The target is a peptidase A2 domain-containing protein from the spider Trichonephila inaurata madagascariensis, and the sequence used may be just one domain of it. The binding site is a mostly helical surface where acidic side chains surround a small hydrophobic patch.

Target sequence: MAFLLSKKKKDLIELAEELGLIVEAGFTKPKLKDLIVKSPNYVEEDVKVMFDSIVKDRISTEEKAEKLRREEREYKLEKLRKQAEKNTNTMNNSENVQTPKLIHETFHV

The starting design is a helical minibinder of 69 residues: SIEREAERLYREAKRLEGKSERLRRLFRMLIRFYQIYLEEGPKAEKGFRRIMRSIEETIAELEAEEANN

Here is the predicted structure of the unmutated complex.
Amino acid sequence: MAFLLSKKKKDLIELAEELGLIVEAGFTKPKLKDLIVKSPNYVEEDVKVMFDSIVKDRISTEEKAEKLRREEREYKLEKLRKQAEKNTNTMNNSENVQTPKLIHETFHV
Amino acid sequence: SIEREAERLYREAKRLEGKSERLRRLFRMLIRFYQIYLEEGPKAEKGFRRIMRSIEETIAELEAEEANN
């Protein structure tokens, strides 16, 4: 079907695997589409519902990863800003006072 | 077992199926994807479990809406 031609290859791979089909390395998007449409249990509206769910999950995961990367950048920049401020304002750089950390962080279960 | 999980979802969702066309459709898909699982083997388990998760999410959304009303 036409909706399978415009989709990302990894979404098509996931869909095929969830339908119980065997996917081999090197399959192209046209081959994956052909495999899915020729599946003996293919019902277009059911497959579309499942595919929409796969795409939604991927987008949600990518948004969470992007948010985490943005937070890492902000943390790194703030750390650099503090280093620059320290170099400008403090003559004595022997100050290595560490804030006590909460030692009780996540333990193995 | 996956069969017991599906049966539990069936009973829980039955009370709500009149309230959501999406839940009715997912219910019919649950039966169909279980048949795919039986025919294609363990590789089709992911698809069957995806439908079960969609049912759980739809139930949670319906219950949250009732709690907010």
């Amino acid at each position: 079907m036409a909706f399978l031609l415009s989709k990302k290859k990894k979404d098509l791979i996931e869909l095929a695997e969830e339908l119980g089909l065997i996917v081999e390395a090197g399959f192209t998007k046209p081959k994956l589409k052909d495999l899915i449409v020729k599946s003996p249990n293919y019902v277009e509206e059911d497959v579309k519902v499942m595919f929409d769910s796969i795409v939604k999950d991927r987008i949600s995961t990518e948004e969470k990863a992007e948010k985490l990367r943005r937070e890492e950048r902000e943390y790194k920049l703030e750390k650099l800003r503090k280093q620059a401020e320290k170099n400008t304002n403090t003559m004595n750089n022997s100050e290595n006072v560490q804030t006590p950390k909460l030692i009780h962080e996540t333990f193995h279960v | 077992s996956i069969e017991r999980e599906a049966e539990r979802l069936y009973r829980e969702a039955k009370r709500l199926e009149g309230k959501s066309e999406r839940l009715r459709r997912l219910f019919r898909m649950l039966i169909r994807f279980y048949q795919i699982y039986l025919e294609e083997g363990p590789k089709a388990e992911k698809g069957f479990r995806r439908i079960m998760r969609s049912i759980e999410e739809t139930i949670a959304e319906l219950e949250a809406e009732e709690a907010n009303n």

All structures and changes in binding described here come from computer predictions, and none was measured at the bench.

The binder meets the target with its second and third helices. Its M29, F33 and I51 cover hydrophobic target residues, including L19, V49 and M50, while its R32, K46, R50 and R53 pair with the acids around them.

## Trial 1: position 25

The binder's R25, in the second helix, rests against target V49. What follows from changing R to F at position 25?

The modelled interface deteriorates, and the binder cannot be placed reliably. Phenylalanine might seem a natural partner for valine, but its rigid ring may suit this spot less well than a flexible, polar side chain.

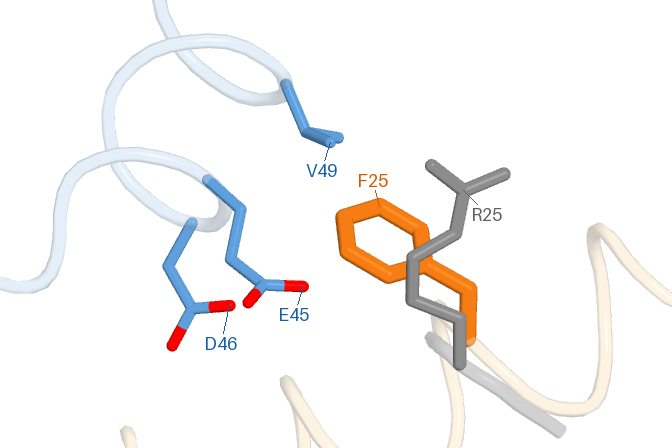
R to F at position 25, overlaid on the earlier pose near target E45, D46 and V49, with the old side chain gray, the new one orange and target residues blue. In every panel, a dashed line is a polar contact in that particular model; the text goes by what most predictions agree on, which may be fewer bonds.

## Trial 2: position 29

One turn along the helix, the binder's M29 lies against target D46 and V49. How does M to F at position 29 fare?

It is predicted to weaken binding greatly, leaving no dependable pose. Methionine can bend to fit a surface, and the broader, stiffer ring probably cannot occupy the same space.

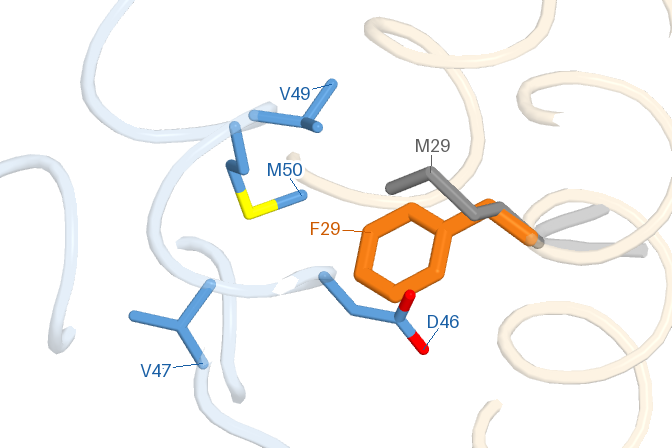
M to F at position 29, overlaid on the earlier pose near target D46, V47, V49 and M50.

## Trial 3: position 28

The binder's R28 is also in the second helix but makes no consistent contact with the target. What does R to P at position 28 do?

The modelled interface improves greatly, and this becomes the best design so far. P28 makes no consistent contact either, so direct contacts do not explain the gain. Proline usually disrupts helices, and here it might alter how the neighboring interface residues are presented.

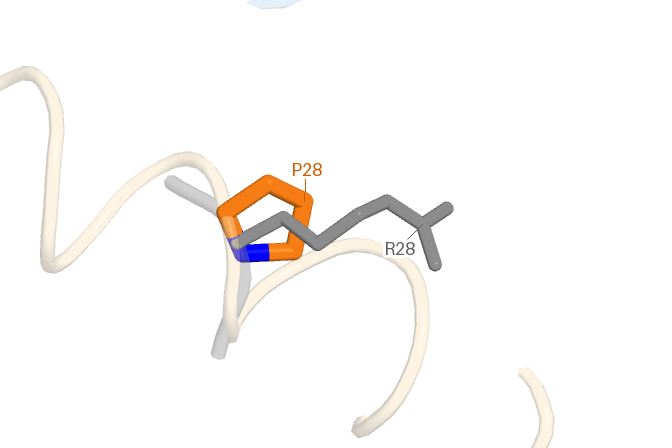
R to P at position 28, with no target residue close enough to be drawn.

## Trial 4: positions 40 and 50

The binder's E40, in the second helix, only grazes target G20. Its R50, in the third, lies against target E18, M50, S53 and I54, forms salt bridges with E18 and D57, and hydrogen-bonds to S53, including its backbone. What comes of E to N at position 40 with R to G at position 50?

The pair is predicted to impair binding severely, and the binder's placement becomes uncertain. Glycine removes a well-connected side chain and tends to loosen helices, making it the likelier cause, though the two effects cannot be separated.

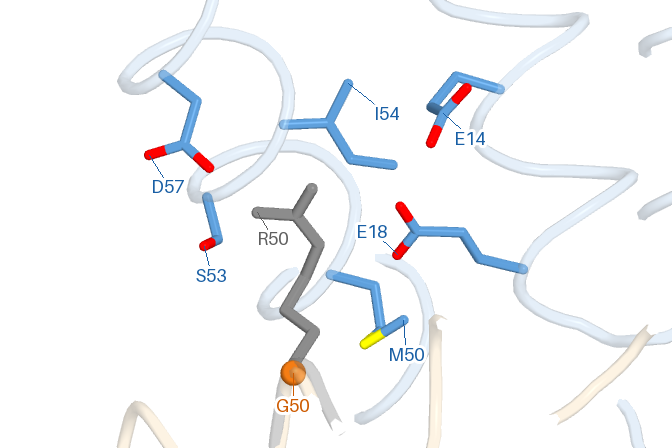
R to G at position 50, overlaid on the earlier pose near target E14, E18, M50, S53, I54 and D57.

## Trial 5: position 50

The binder's R50 links target E18 and D57 while hydrogen-bonding to S53. What is the effect of R to K at position 50, which keeps the positive charge?

The modelled interface deteriorates sharply, with no trustworthy pose. Charge alone appears insufficient. Lysine is shorter and lacks the flat guanidinium group that lets arginine engage several partners at once.

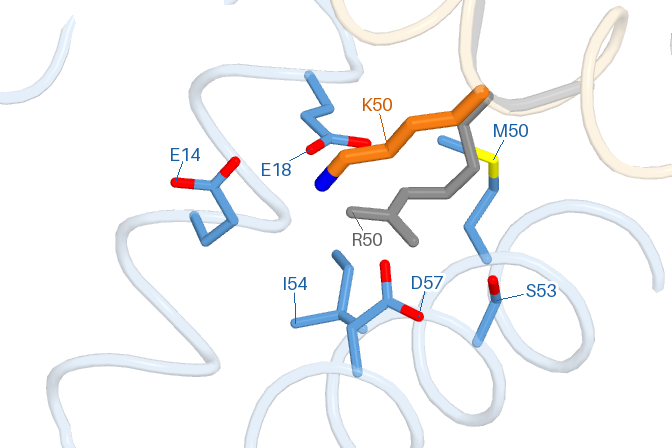
R to K at position 50, overlaid on the earlier pose near target E14, E18, M50, S53, I54 and D57.

## Trial 6: position 50

Besides its polar bonds, the binder's R50 leans on hydrophobic target M50 and I54. What happens with R to F at position 50?

This replacement is predicted to weaken binding markedly, and no clear arrangement emerges. A ring could cover the hydrophobic residues, but in this setting that apparently does not make up for the lost polar bonds.

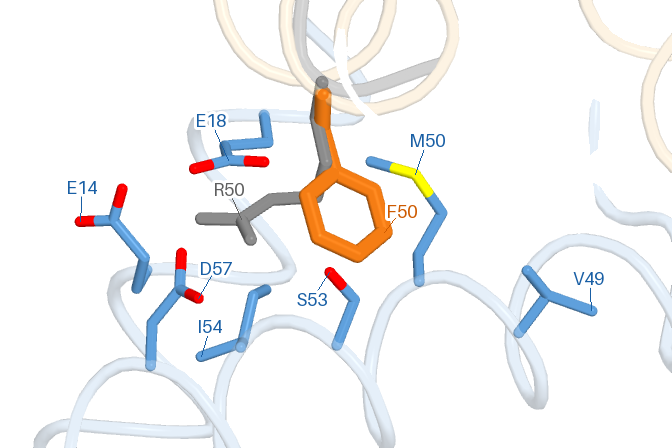
R to F at position 50, overlaid on the earlier pose near target E14, E18, V49, M50, S53, I54 and D57.

## Trial 7: positions 43 and 50

The binder's K43, in the third helix, touches G20 in a target loop, while its R50 spans target E18 and D57. How does the design respond to K to R at position 43 with R to L at position 50?

The modelled interface deteriorates greatly, and the pose is left in doubt. Leucine cannot form arginine's salt bridges, a plausible cause, although the replacement at position 43 may contribute.

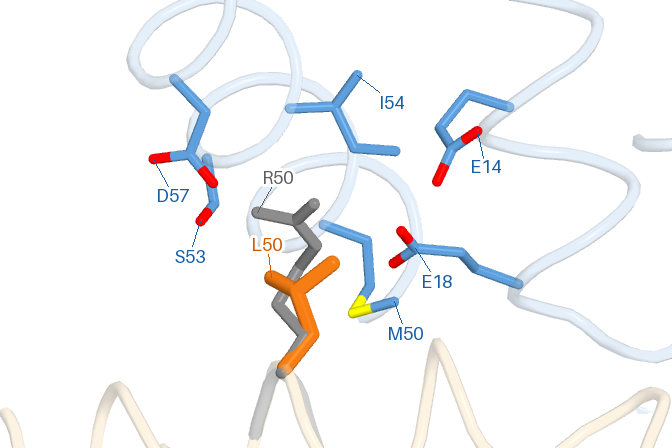
R to L at position 50, overlaid on the earlier pose near target E14, E18, M50, S53, I54 and D57.

## Trial 8: position 29

In the best design so far, which carries P28, the binder's M29 still contacts target D46 and V49. What does M to Y at position 29 bring?

It is predicted to impair binding heavily, with no reliable placement. Tyrosine adds a hydroxyl that could bond to an acid, yet it fares like phenylalanine, suggesting that the ring's shape is the obstacle.

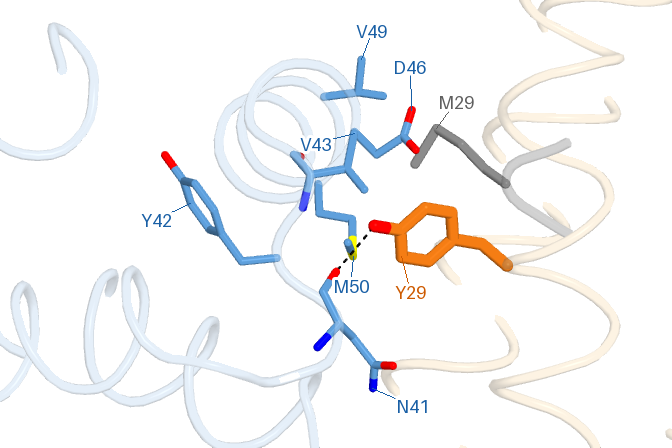
M to Y at position 29, with target N41, Y42, V43, D46, V49 and M50.

## Trial 9: positions 29 and 39

The binder's M29 sits against target D46 and V49, and its E39, further along the same helix, brushes target N41. What results from M to Y at position 29 together with E to S at position 39?

Again the modelled interface deteriorates severely and the pose is uncertain. Tyrosine alone already has this effect, and the smaller residue at position 39 does not rescue it.

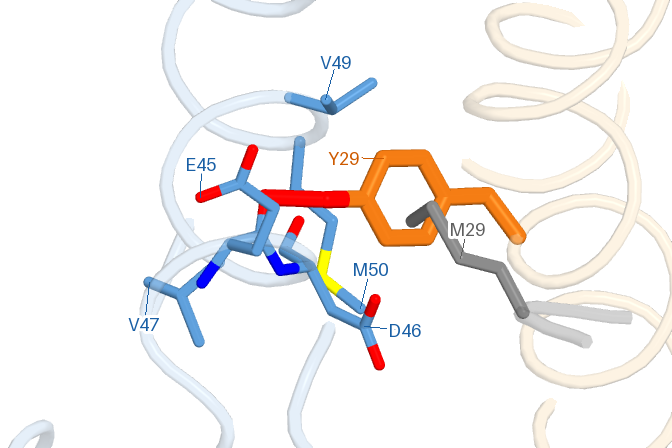
M to Y at position 29, with target E45, D46, V47, V49 and M50.

## Trial 10: positions 43 and 50

The binder's K43 contacts target G20, and its R50 bonds to target E18, S53 and D57. What about K to V at position 43 combined with R to F at position 50?

Predicted binding is about the same, and the best design so far is retained. V43 still touches G20, and F50 lies against target E18, M50, S53 and I54 without the polar bonds. Elsewhere, binder R22 gains a hydrogen bond to target S53, and binder F33 and I36 reach target Y42. The binder loses the contacts of F33 with L19 and I51 with M50, and K46's salt bridge to E14.

Since F50 alone is so costly, V43 appears to compensate, perhaps by allowing a slightly different seating. Arginine is therefore not the only workable residue at position 50.

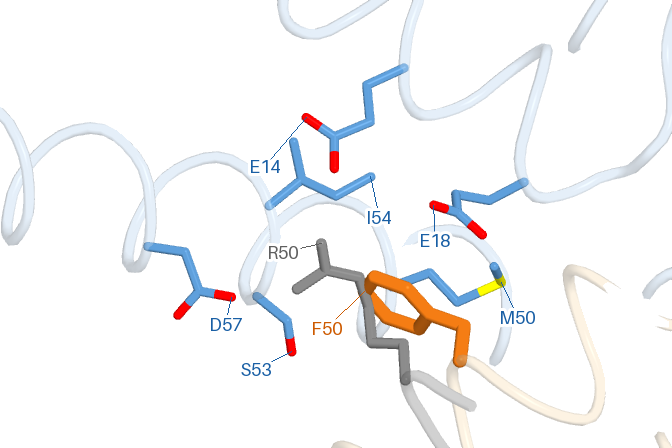
R to F at position 50, with target E14, E18, M50, S53, I54 and D57.

## Trial 11: positions 25 and 54

The binder's R25 now only skims target E45, and its S54, in the third helix, has no regular target contact. What follows from R to Q at position 25 with S to L at position 54?

The pair is predicted to strengthen binding, and both replacements enter the best design so far. Q25 lightly touches target V49 and L54 settles against target S53, while binder R50 loses its hydrogen bond to the S53 backbone. Glutamine stays flexible and polar, and leucine favors helices and adds contact surface, but neither can be credited alone.

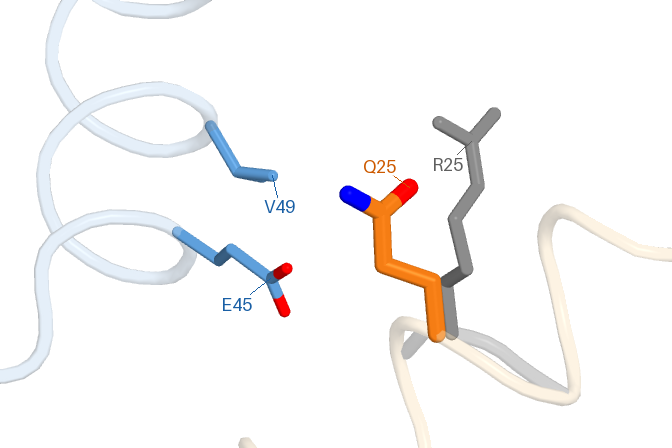
R to Q at position 25, with target E45 and V49.

## Trial 12: positions 33 and 50

The binder's F33, in the second helix, covers target L19, D46 and M50, and its R50 pairs with target E18 and D57. How do F to L at position 33 and R to D at position 50 fare together?

They are predicted to weaken binding drastically, and the binder finds no convincing position. Aspartate would put a negative charge among acids, and leucine would cover less of the hydrophobic patch. Either could be responsible.

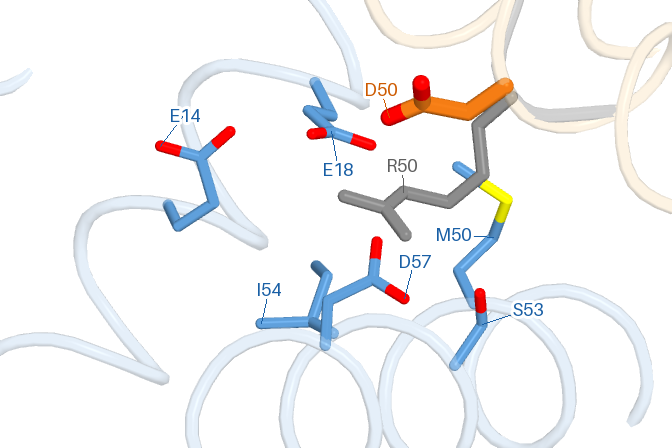
R to D at position 50, overlaid on the earlier pose near target E14, E18, M50, S53, I54 and D57.

## Trial 13: positions 32 and 50

The binder's R32, in the second helix, forms a salt bridge with target D46, as its R50 does with E18 and D57. What is the result of R to Q at position 32 with R to W at position 50?

The modelled interface deteriorates greatly, leaving the pose unresolved. Both helices give up a positive charge facing the target's acids, and tryptophan may also be too bulky, but the causes cannot be told apart.

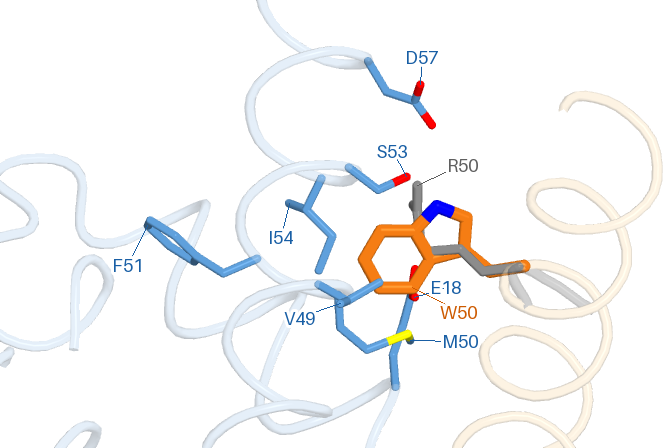
R to W at position 50, overlaid on the earlier pose near target E18, V49, M50, F51, S53, I54 and D57.

## Trial 14: position 32

The binder's R32 pairs with target D46. What does R to I at position 32 do by itself?

It is predicted to impair binding. I32 touches target N41 instead, binder F33 loses contact with D46, and binder R50 regains its bond to the target S53 backbone. Losing the salt bridge likely outweighs these gains.

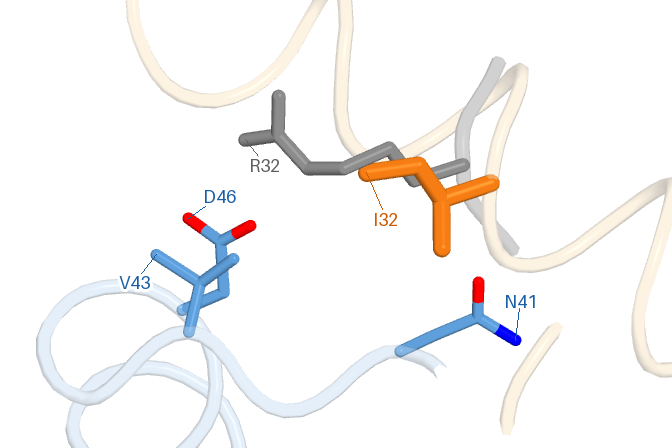
R to I at position 32, with target N41, V43 and D46.

## Trial 15: position 32

The binder's R32 reaches target D46 with a long, charged side chain. What happens with R to M at position 32, which is long but neutral?

The modelled interface deteriorates. M32 does reach D46 but cannot form a salt bridge, and binder F33 again loses its contact with D46. Together with the isoleucine result, this suggests that the charge matters here.

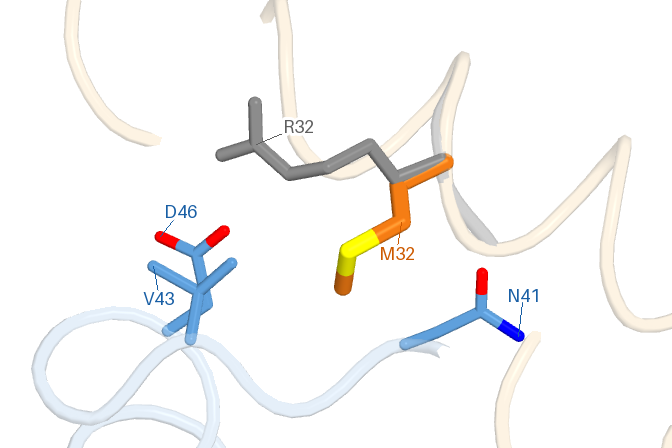
R to M at position 32, with target N41, V43 and D46.

## Trial 16: positions 3 and 54

The binder's E3, in the first helix, has no lasting target contact, and its L54 rests on target S53. What comes of E to L at position 3 with L to S at position 54?

The modelled interface is essentially unchanged, and neither replacement is kept. L3 makes no lasting contact, and S54 only grazes S53. Binder E40 gains a hydrogen bond to target N41, and binder G47 and R50 bond to the backbones of target E18 and S53, respectively. Binder F33 loses contact with L19 and D46. These shifts may offset each other, and L54 seems dispensable, at least alongside L3.

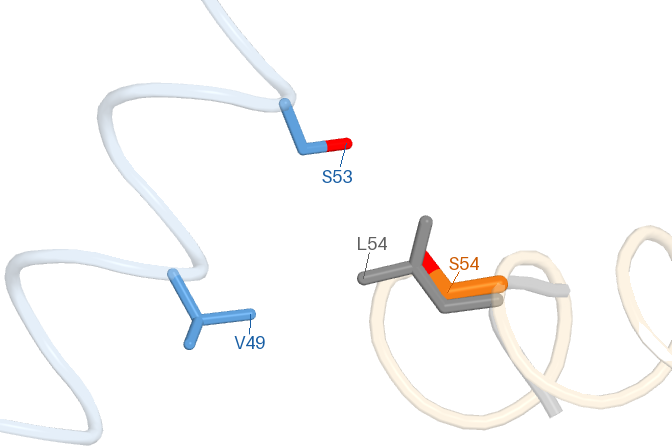
L to S at position 54, with target V49 and S53.

## Trial 17: positions 36 and 43

The binder's I36, in the second helix, and K43 touch target loop residues N41 and G20, respectively. What is the effect of I to H at position 36 with K to Q at position 43?

Predicted binding hardly changes, so the pair is not carried forward. Both new residues keep the old contacts, with H36 also hydrogen-bonding to N41 and Q43 to the G20 backbone. Binder K46 gains a salt bridge with target E17, and binder G47 a backbone hydrogen bond with target E18. The added bonds may merely replace bonds to water.

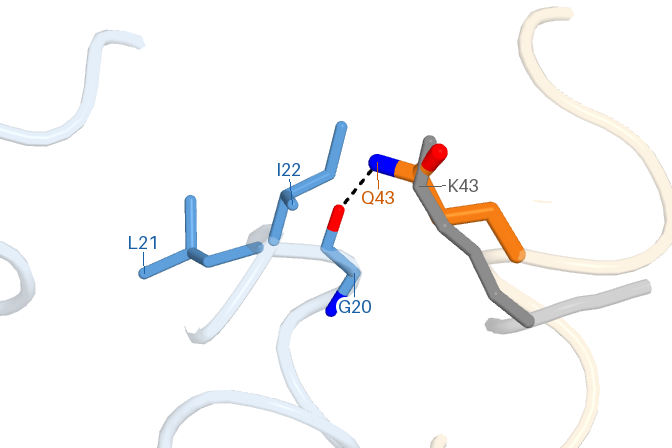
K to Q at position 43, with target G20, L21 and I22.

## What the predictions favor

The best design overall comes from trial 11 and carries Q25, P28 and L54. Its modelled interface is confidently placed and greatly improved over the start.

Final sequence: SIEREAERLYREAKRLEGKSERLRQLFPMLIRFYQIYLEEGPKAEKGFRRIMRLIEETIAELEAEEANN

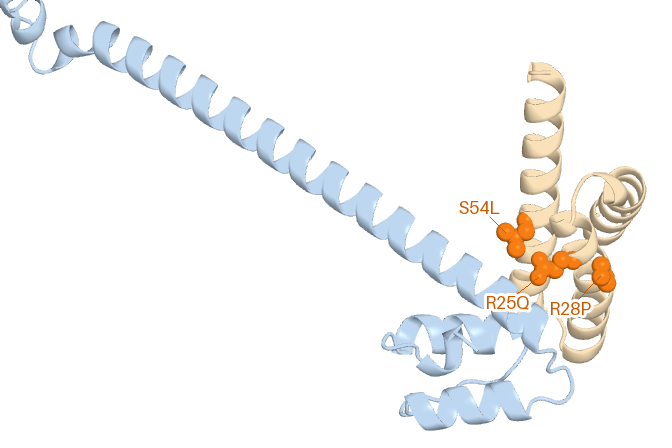
The final complex, with the target pale blue, the binder pale orange and side chains that differ from the start as orange spheres.

The predictions favor a hydrophobic center bordered by positive charges. In the center, the binder's flexible M29 fits against target D46, V49 and M50, while F33 covers L19, D46 and M50, although F33 is never replaced alone. Around them, binder R32 pairs with target D46, and R50 joins E18, S53 and D57. Binder K46 and R53, never varied, add salt bridges to target E14 and D57.

Binder positions 36 and 43, which face the target's loops, appear more tolerant. Proline at position 28 is favored despite making no steady contact, and Q25 and L54 are favored as a pair.

The predictions argue against aromatic rings at position 29, phenylalanine at position 25 and neutral hydrophobic residues at position 32. At position 50 they favor keeping arginine: even lysine is a poor substitute, and phenylalanine matches it only when accompanied by V43.